Design review of a nanobody against a PqqD family protein

The target is a PqqD family protein from Neisseriales: MLEINPTKKIQRIDKDVTETEVEGSVVLLHIENGQYYNFNKTGSDLWNGLAQPLSMNELVKLIVDKYSITTDDCQKDILVWLNDAFEHKLIQFVD

The starting nanobody, numbered sequentially along its chain, is: EVQLLESGGGLVQPGGSLRLSCAASGRTSEITAMAWFRQAPGKERELVSEIKSDGIINYADSVKGRFTISRDNSKNTLYLQMNSLKPEDTAVYYCNAQMGRVGMTISYWGQGTLVTVSS

In silico complex, binder last:
């Protein structure tokens, strides 16, 4: 599992990605790897929020505020999502 | 990453049968569903059949009763038995695998195998 500095900014990579929305959920096609990604409501919120630089702490706050879930469970789920998104080159660290 | 390799396509007469195979390799333990799609010339890719890891199977109405999807977990191989083939079944058949992740589903595709049903 990737160690992520909780204050370092992250932003989505829009290059070489085709995006659409189905019933409020984001669907991506990554042109270079040819893979499709279907985000659920929470994953779509993370993706949409990362149109601008946000840290892990800011993402946790965004989801906790919206869905009224515990911070600990939210942190674990967001970390898993971020690891998968990094592995698939959907997001990057930014200054 | 998951790699998918289809085989078993070919030319067959109407009423004939073919069995398609899709060998999966890589991170296959996390696959939550596998499926066959097809794309006929000039048409959009459509779902033919799907098998989920919990055992639920779905078929498109156009193939019900003629096609059977199955999976051999020991070989990480998906099969499509196609019987009573019609010219309308002519298409490139694609294997698809999905991983259910937290907050996203990741789909992998094979390169396809051609099925031609013609006299």
């Amino acid at each position: 599992m990737l160690e992520i500095n909780p204050t370092k900014k992250i932003q989505r990579i829009d290059k070489d990605v085709t995006e659409t929305e189905v019933e409020g959920s984001v669907v991506l096609l990554h042109i270079e790897n040819g893979q499709y990604y279907n985000f659920n409501k929470t994953g779509s919120d993370l993706w949409n929020g990362l149109a601008q630089p946000l840290s892990m702490n800011e993402l946790v706050k965004l989801i906790v505020d919206k869905y009224s879930i515990t911070t600990d469970d939210c942190q674990k789920d967001i970390l898993v999502w971020l690891n998968d998104a990094f592995e698939h080159k959907l997001i990057q660290f930014v200054d | 990453e998951v790699q998918l390799l289809e085989s078993g396509g070919g030319l067959v007469q109407p009423g004939g049968s073919l069995r398609l195979s899709c060998a999966a390799s890589g991170r296959t333990s996390e696959i939550t569903a596998m499926a066959w799609f097809r794309q006929a010339p000039g048409k959009e890719r459509e779902l033919v059949s799907e098998i989920k890891s919990d055992g639920i199977i779905n078929y498109a109405d156009s193939v019900k009763g003629r096609f059977t999807i199955s999976r051999d977990n020991s070989k990480n191989t998906l099969y499509l038995q196609m019987n009573s083939l019609k010219p309308e079944d002519t298409a490139v058949y694609y294997c698809n695998a999905q991983m259910g992740r937290v907050g996203m589903t990741i789909s992998y595709w094979g390169q396809g195998t051609l099925v031609t049903v013609s006299s």

All structures and effects of sequence changes described here are inferred from computational predictions, and none is measured.

Benchmarked against the starting design, the I31L/G103F mutant ranks higher for predicted binding and becomes the running best. In binder CDR3, Gly103 offers only a backbone hydrogen bond to target Asn40. Phe103 keeps that bond and lays its ring against target Asn40 and the helical residues Thr42, Gly43, Leu46, Asp77, Ile78 and Trp81. Binder position 31, in CDR1, makes no lasting contact either way, so the ring is the likelier cause, though the substitutions are not separated.

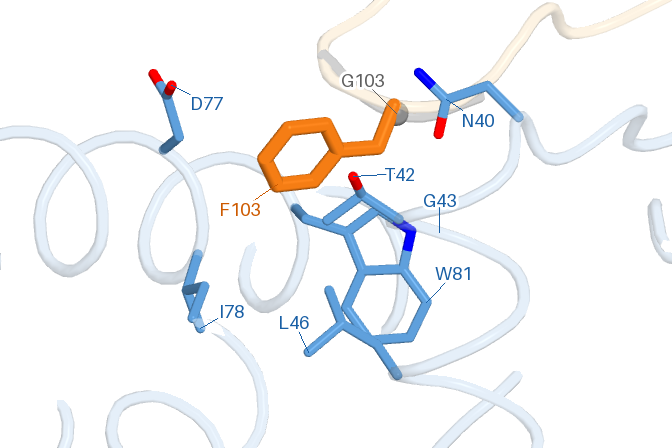
G103F beside target Asn40, Leu46, Ile78 and Trp81, with the old side chain gray, the new one orange and target residues blue. Here and below, any dashes link polar atoms that lie close in one sampled model; the discussion ignores those that don't recur across predictions.

After F103N, the complex is predicted to stay about as strong, and the running best keeps Phe103. Binder Asn103 retains the backbone bond and contact with target Asn40 and Thr42, giving up the wider packing but adding a hydrogen bond to Asn40. That polar bond may offset the lost hydrophobic contact.

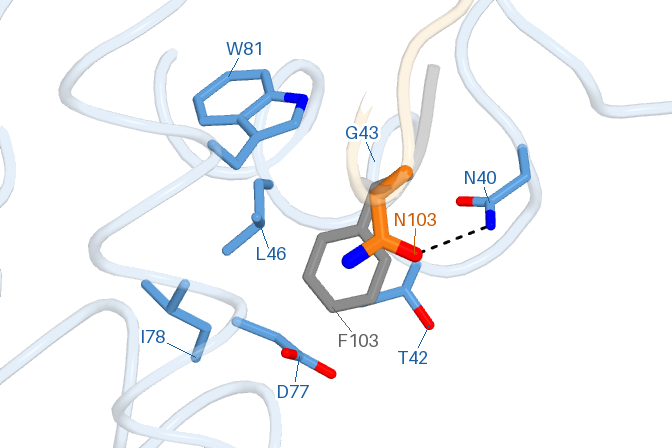
F103N among target Asn40, Thr42, Leu46 and Trp81.

M99S likely disfavors complex formation strongly, leaving no reliable predicted binding mode, and is dropped. Binder Met99, in CDR3, has no steady contact with the target, so contacts do not explain this. It may support the loop's shape.

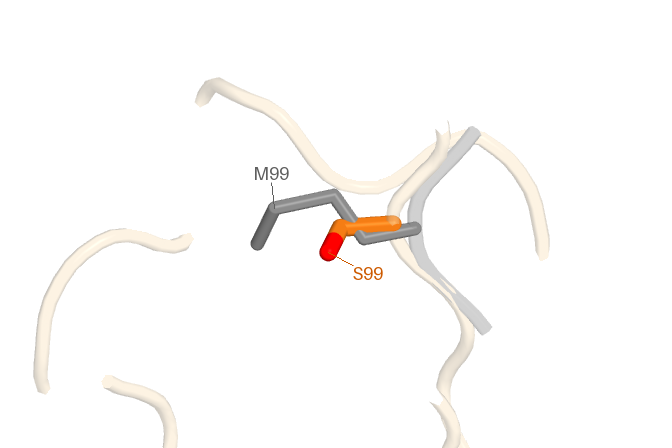
M99S, with no target residue close enough to draw.

With I106L/Y108N, predicted affinity falls steeply, and the binder cannot be placed with confidence. In the running best, CDR3 Ile106 rests against target Tyr37 and His88, and binder Tyr108 against target Gln35. Altered branching at 106, loss of the ring at 108, or both could spoil the fit.

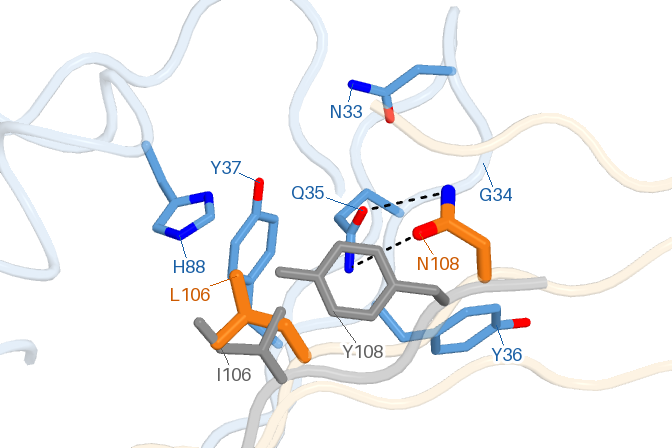
I106L/Y108N near target Gln35, Tyr37 and His88.

Against the running best, R101Y/V102R ranks far lower for predicted binding, with no dependable model of the complex. It removes the salt bridge from CDR3 Arg101 to target Asp84, and puts a long, charged side chain where compact binder Val102 meets target Asp77 and Val80. Either change could unsettle the loop on this helical surface.

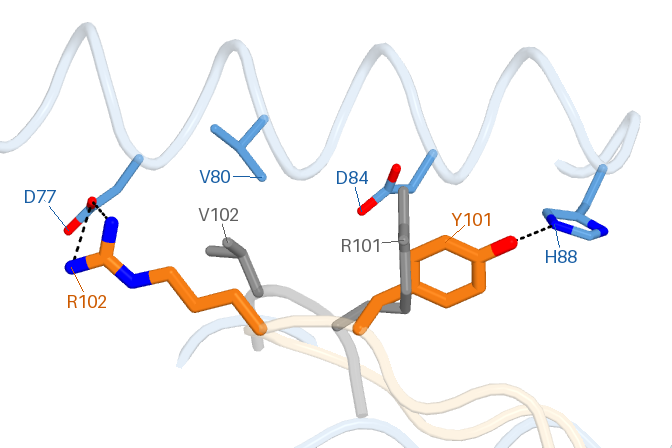
R101Y/V102R beside target Asp77, Val80 and Asp84.

Owing to F103K/I106M, the modelled complex weakens greatly and has no well-defined arrangement. Lysine brings charge to where binder Phe103 meets the hydrophobic target residues Leu46, Ile78 and Trp81, while flexible methionine replaces the branched side chain next to target Tyr37. Both are plausible costs.

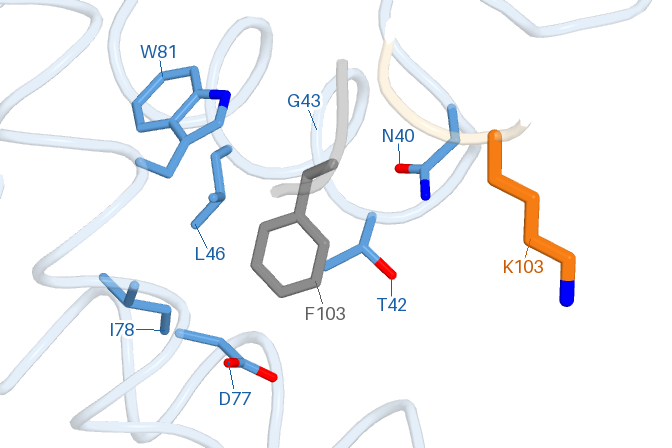
F103K laid onto the earlier design's pose, among target Asn40, Leu46, Ile78 and Trp81.

K52F is predicted to disfavor complex formation heavily, and no convincing bound structure emerges. Binder Lys52 lies in CDR2 and holds no persistent target contact, so the interface offers no explanation for the cost of trading its charge for a ring.

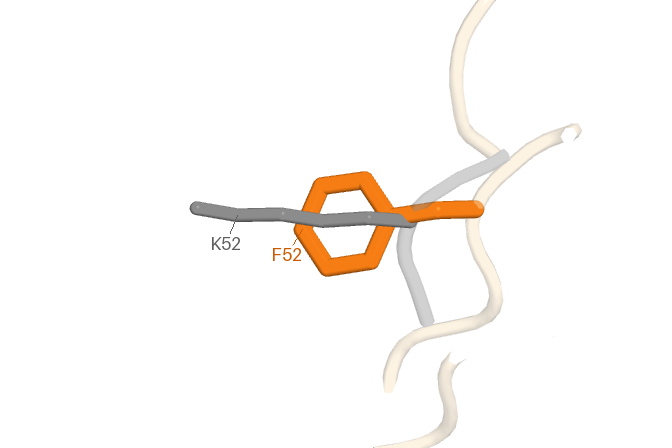
K52F, with no target residue within drawing distance.

With D54S/T105I/S107A, expected affinity drops sharply and the binder's placement becomes uncertain. CDR3 Thr105 and Ser107 pair backbone to backbone with target strand residues Asn38 and Tyr36, respectively, while CDR2 Asp54 has no steady contact. Both CDR3 substitutions remove a hydroxyl and might disturb the pairing indirectly, but no single change can be blamed.

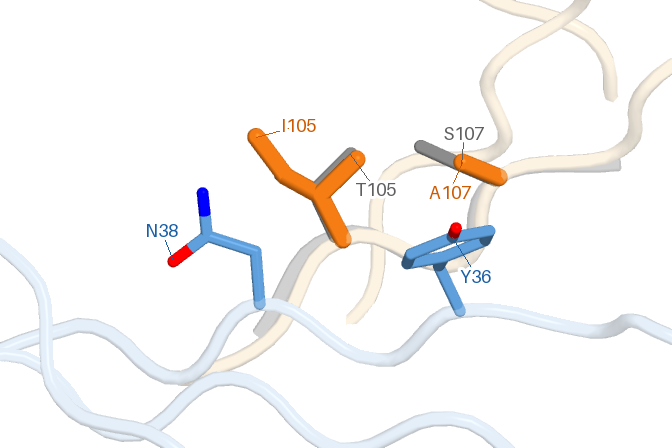
T105I/S107A alongside target Tyr36 and Asn38.

Compared with the running best, the F103T/I106L mutant ranks far lower for predicted binding and finds no settled position. Threonine probably cannot reach across target Leu46, Ile78 and Trp81 as binder Phe103 does, yet the small asparagine is tolerated there. Suspicion therefore also falls on I106L, beside target Tyr37 and His88, which figures in an earlier large loss.

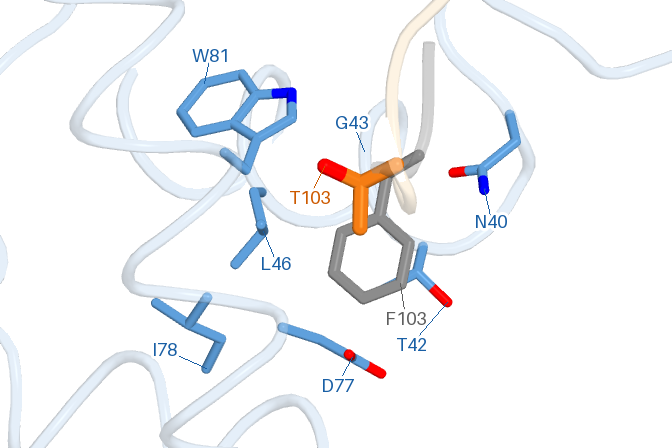
F103T among target Asn40, Leu46, Ile78 and Trp81.

Owing to R101F/V102L/Y108F, the predicted complex weakens severely, and its geometry is unreliable. Binder position 101 again loses the charge that pairs with target Asp84, position 102 grows beside target Asp77 and Val80, and position 108 loses its hydroxyl near target Gln35. Added hydrophobicity alone does not appear to help.

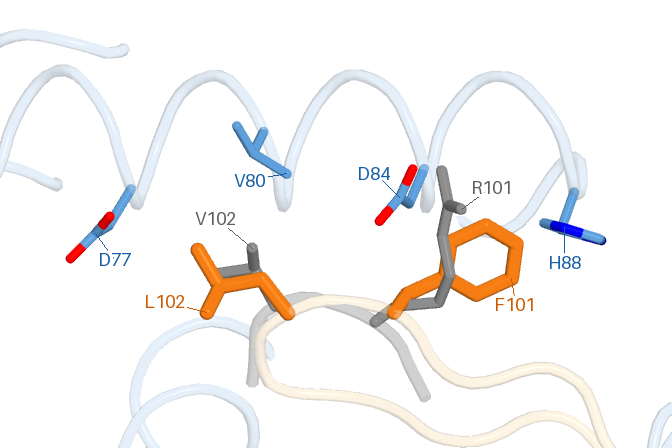
R101F/V102L near target Asp77, Val80 and Asp84.

R101K/F103G/T105V likely disfavors complex formation, though a bound structure is still predicted. Binder Lys101 touches target Asp84 without forming the salt bridge, and binder Gly103 gives up all the ring's packing. The backbone bonds from binder Gly103 and Val105 to target Asn40 and Asn38 survive, which points to the lost side-chain interactions as the cause.

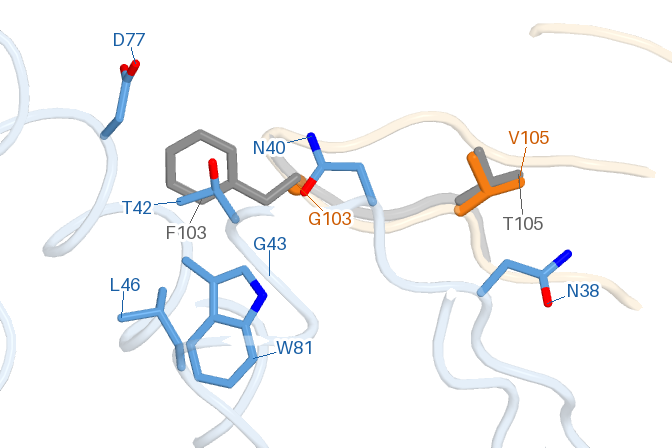
F103G/T105V with target Asn38, Asn40, Leu46 and Trp81.

With S29F/D54S/S107G, predicted affinity rises, and this mutant replaces I31L/G103F alone as the running best. Binder Gly107 keeps the backbone bond to target Tyr36 but no longer packs against it, and binder Asn96 and Gln98 gain hydrogen bonds to that tyrosine. Removing the serine side chain may make room for them. Binder positions 29 and 54, in CDR1 and CDR2, make no steady contact, though they could contribute indirectly.

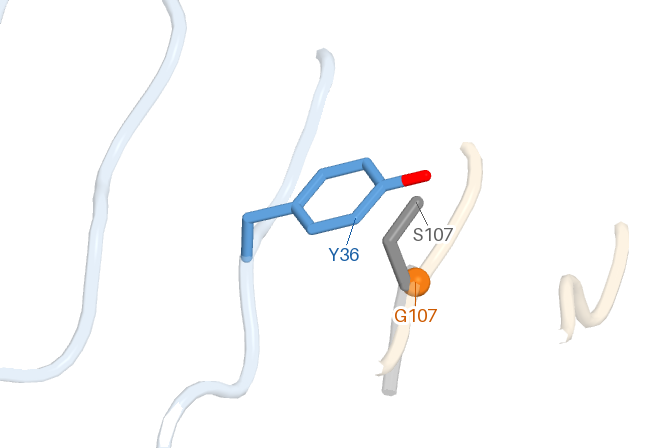
S107G next to target Tyr36.

Benchmarked against the running best, the G100K mutant ranks higher for predicted binding and is carried forward. Neither residue at this CDR3 position holds a target contact, so the cause is unclear. Lysine might restrain the loop or add useful positive charge near an acidic surface.

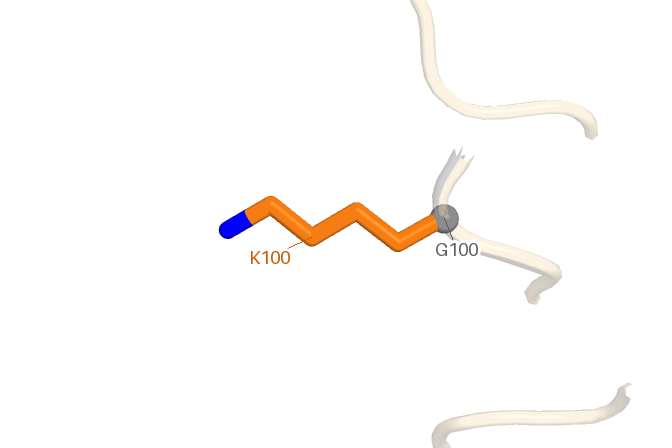
G100K, with no target residue near enough to show.

Owing to I106M, the modelled complex weakens greatly, and isoleucine stays. Binder Met106 still meets target Tyr37 and His88 and also reaches Asp84, while framework Trp109 gains a backbone bond to target Gly34. These added contacts do not account for the loss. Isoleucine's stiffer, beta-branched shape may suit this extended segment better, which would also fit the losses with leucine.

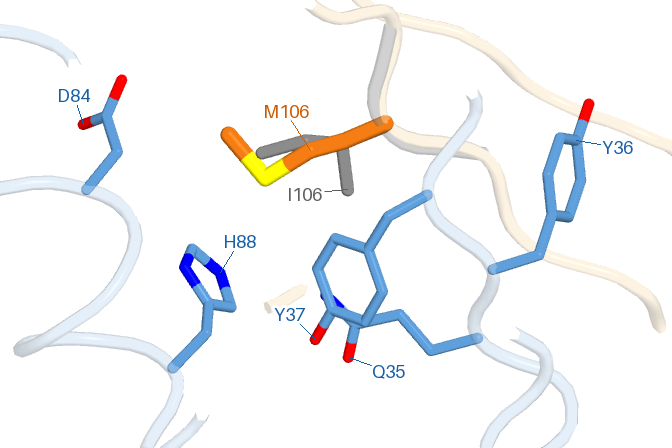
I106M beside target Tyr37, Asp84 and His88.

R101D/F103L/I106G is expected to disfavor complex formation strongly, and yields no trustworthy bound model. Binder Asp101 would face the like charge of target Asp84, binder Leu103 offers less surface than the ring, and binder Gly106 has no side chain for target Tyr37 and His88. Their separate costs are unknown.

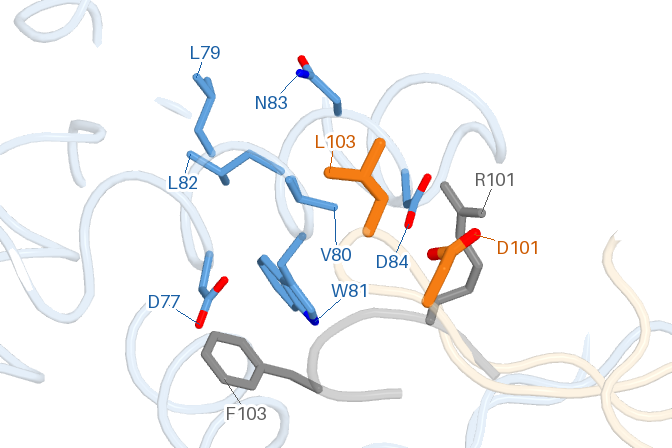
R101D/F103L laid onto the earlier design's pose, near target Asp77, Trp81 and Asp84.

With R101N/V102A, computed affinity falls a long way. Binder Asn101 leans on target Trp81 and hydrogen bonds to Asp84 in place of the salt bridge. Binder Ala102 keeps target Asp77 and bonds through its backbone to Asn40, but loses Val80. The new bonds apparently cannot replace the charge pair and hydrophobic contact.

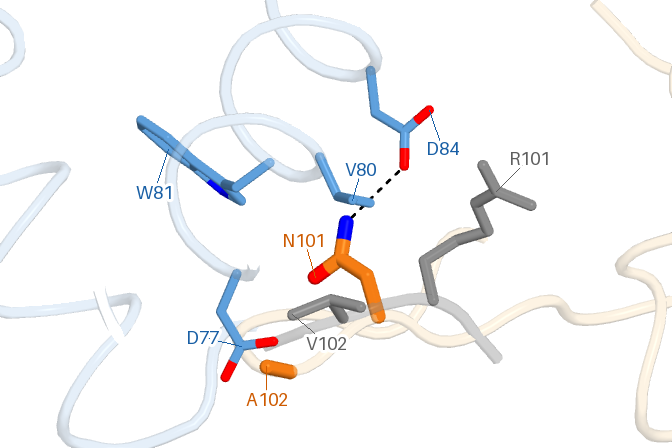
R101N/V102A with target Asp77, Val80, Trp81 and Asp84.

Set against the running best, M104F ranks lower for predicted binding. CDR3 Met104 lies among target Tyr37, Phe39, Trp81 and Asp84; the ring loses Trp81 and reaches Ala85 and Leu90. Binder Arg101 switches its salt bridge from target Asp84 to Glu87, which also comes near the like charge of binder Glu30. Binder Val102 and Phe103 lose packing on target Asp77 and Asn40, respectively, suggesting that the rigid ring displaces the loop.

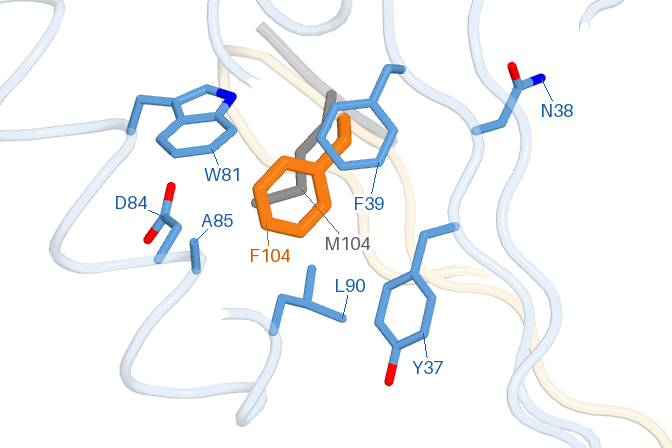
M104F among target Tyr37, Phe39, Trp81, Ala85 and Leu90.

Owing to V102N, the predicted complex weakens sharply. Binder Asn102 still touches target Val80 and trades packing on Asp77 for a hydrogen bond to its backbone, while binder Met104 loses target Tyr37 and Asp84. A polar group here seems to compromise the neighboring fit.

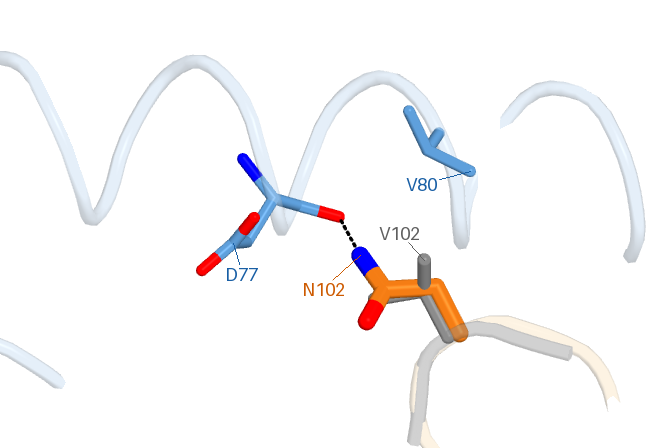
V102N beside target Asp77 and Val80.

The best design overall carries S29F/I31L/D54S/G100K/G103F/S107G. It ranks far above the start for predicted binding and has a confidently modelled interface.

Its sequence is: EVQLLESGGGLVQPGGSLRLSCAASGRTFELTAMAWFRQAPGKERELVSEIKSSGIINYADSVKGRFTISRDNSKNTLYLQMNSLKPEDTAVYYCNAQMKRVFMTIGYWGQGTLVTVSS

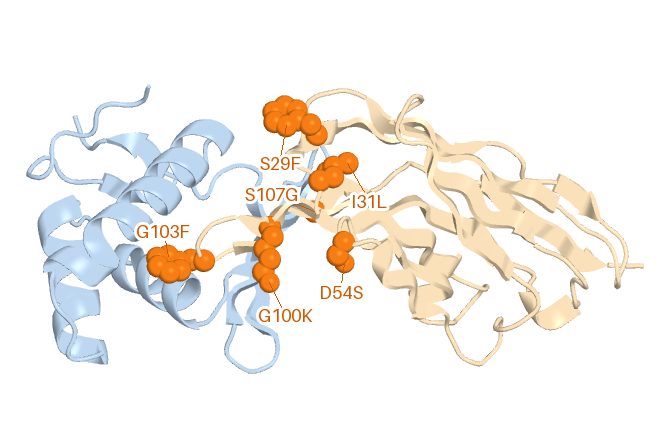
The whole final complex, with the target pale blue, the binder pale orange and side chains that differ from the start as orange spheres.

The predictions favor a CDR3 that runs along the target's strand and adjoining loop, with backbone bonds from binder positions 103, 105 and 107 to target Asn40, Asn38 and Tyr36. On the binder, they favor arginine at 101 for target Asp84, compact valine at 102 for target Asp77 and Val80, flexible methionine at 104 among the target's aromatic rings, and isoleucine at 106 for target Tyr37 and His88. Position 103 does about equally well with phenylalanine's packing or asparagine's hydrogen bond. Glycine at 107 accompanies bonds from binder Asn96 and Gln98 to target Tyr36. Binder Arg27, Tyr108 and Trp109 complete the interface at target Glu87, Gln35 and Tyr36, though none is tested alone.

The predictions argue against asparagine at binder position 102, phenylalanine at 104 and methionine at 106, and every combination that replaces Arg101 fares worse. They also favor keeping binder Lys52, Met99 and Lys100, even though these make no steady contact with the target.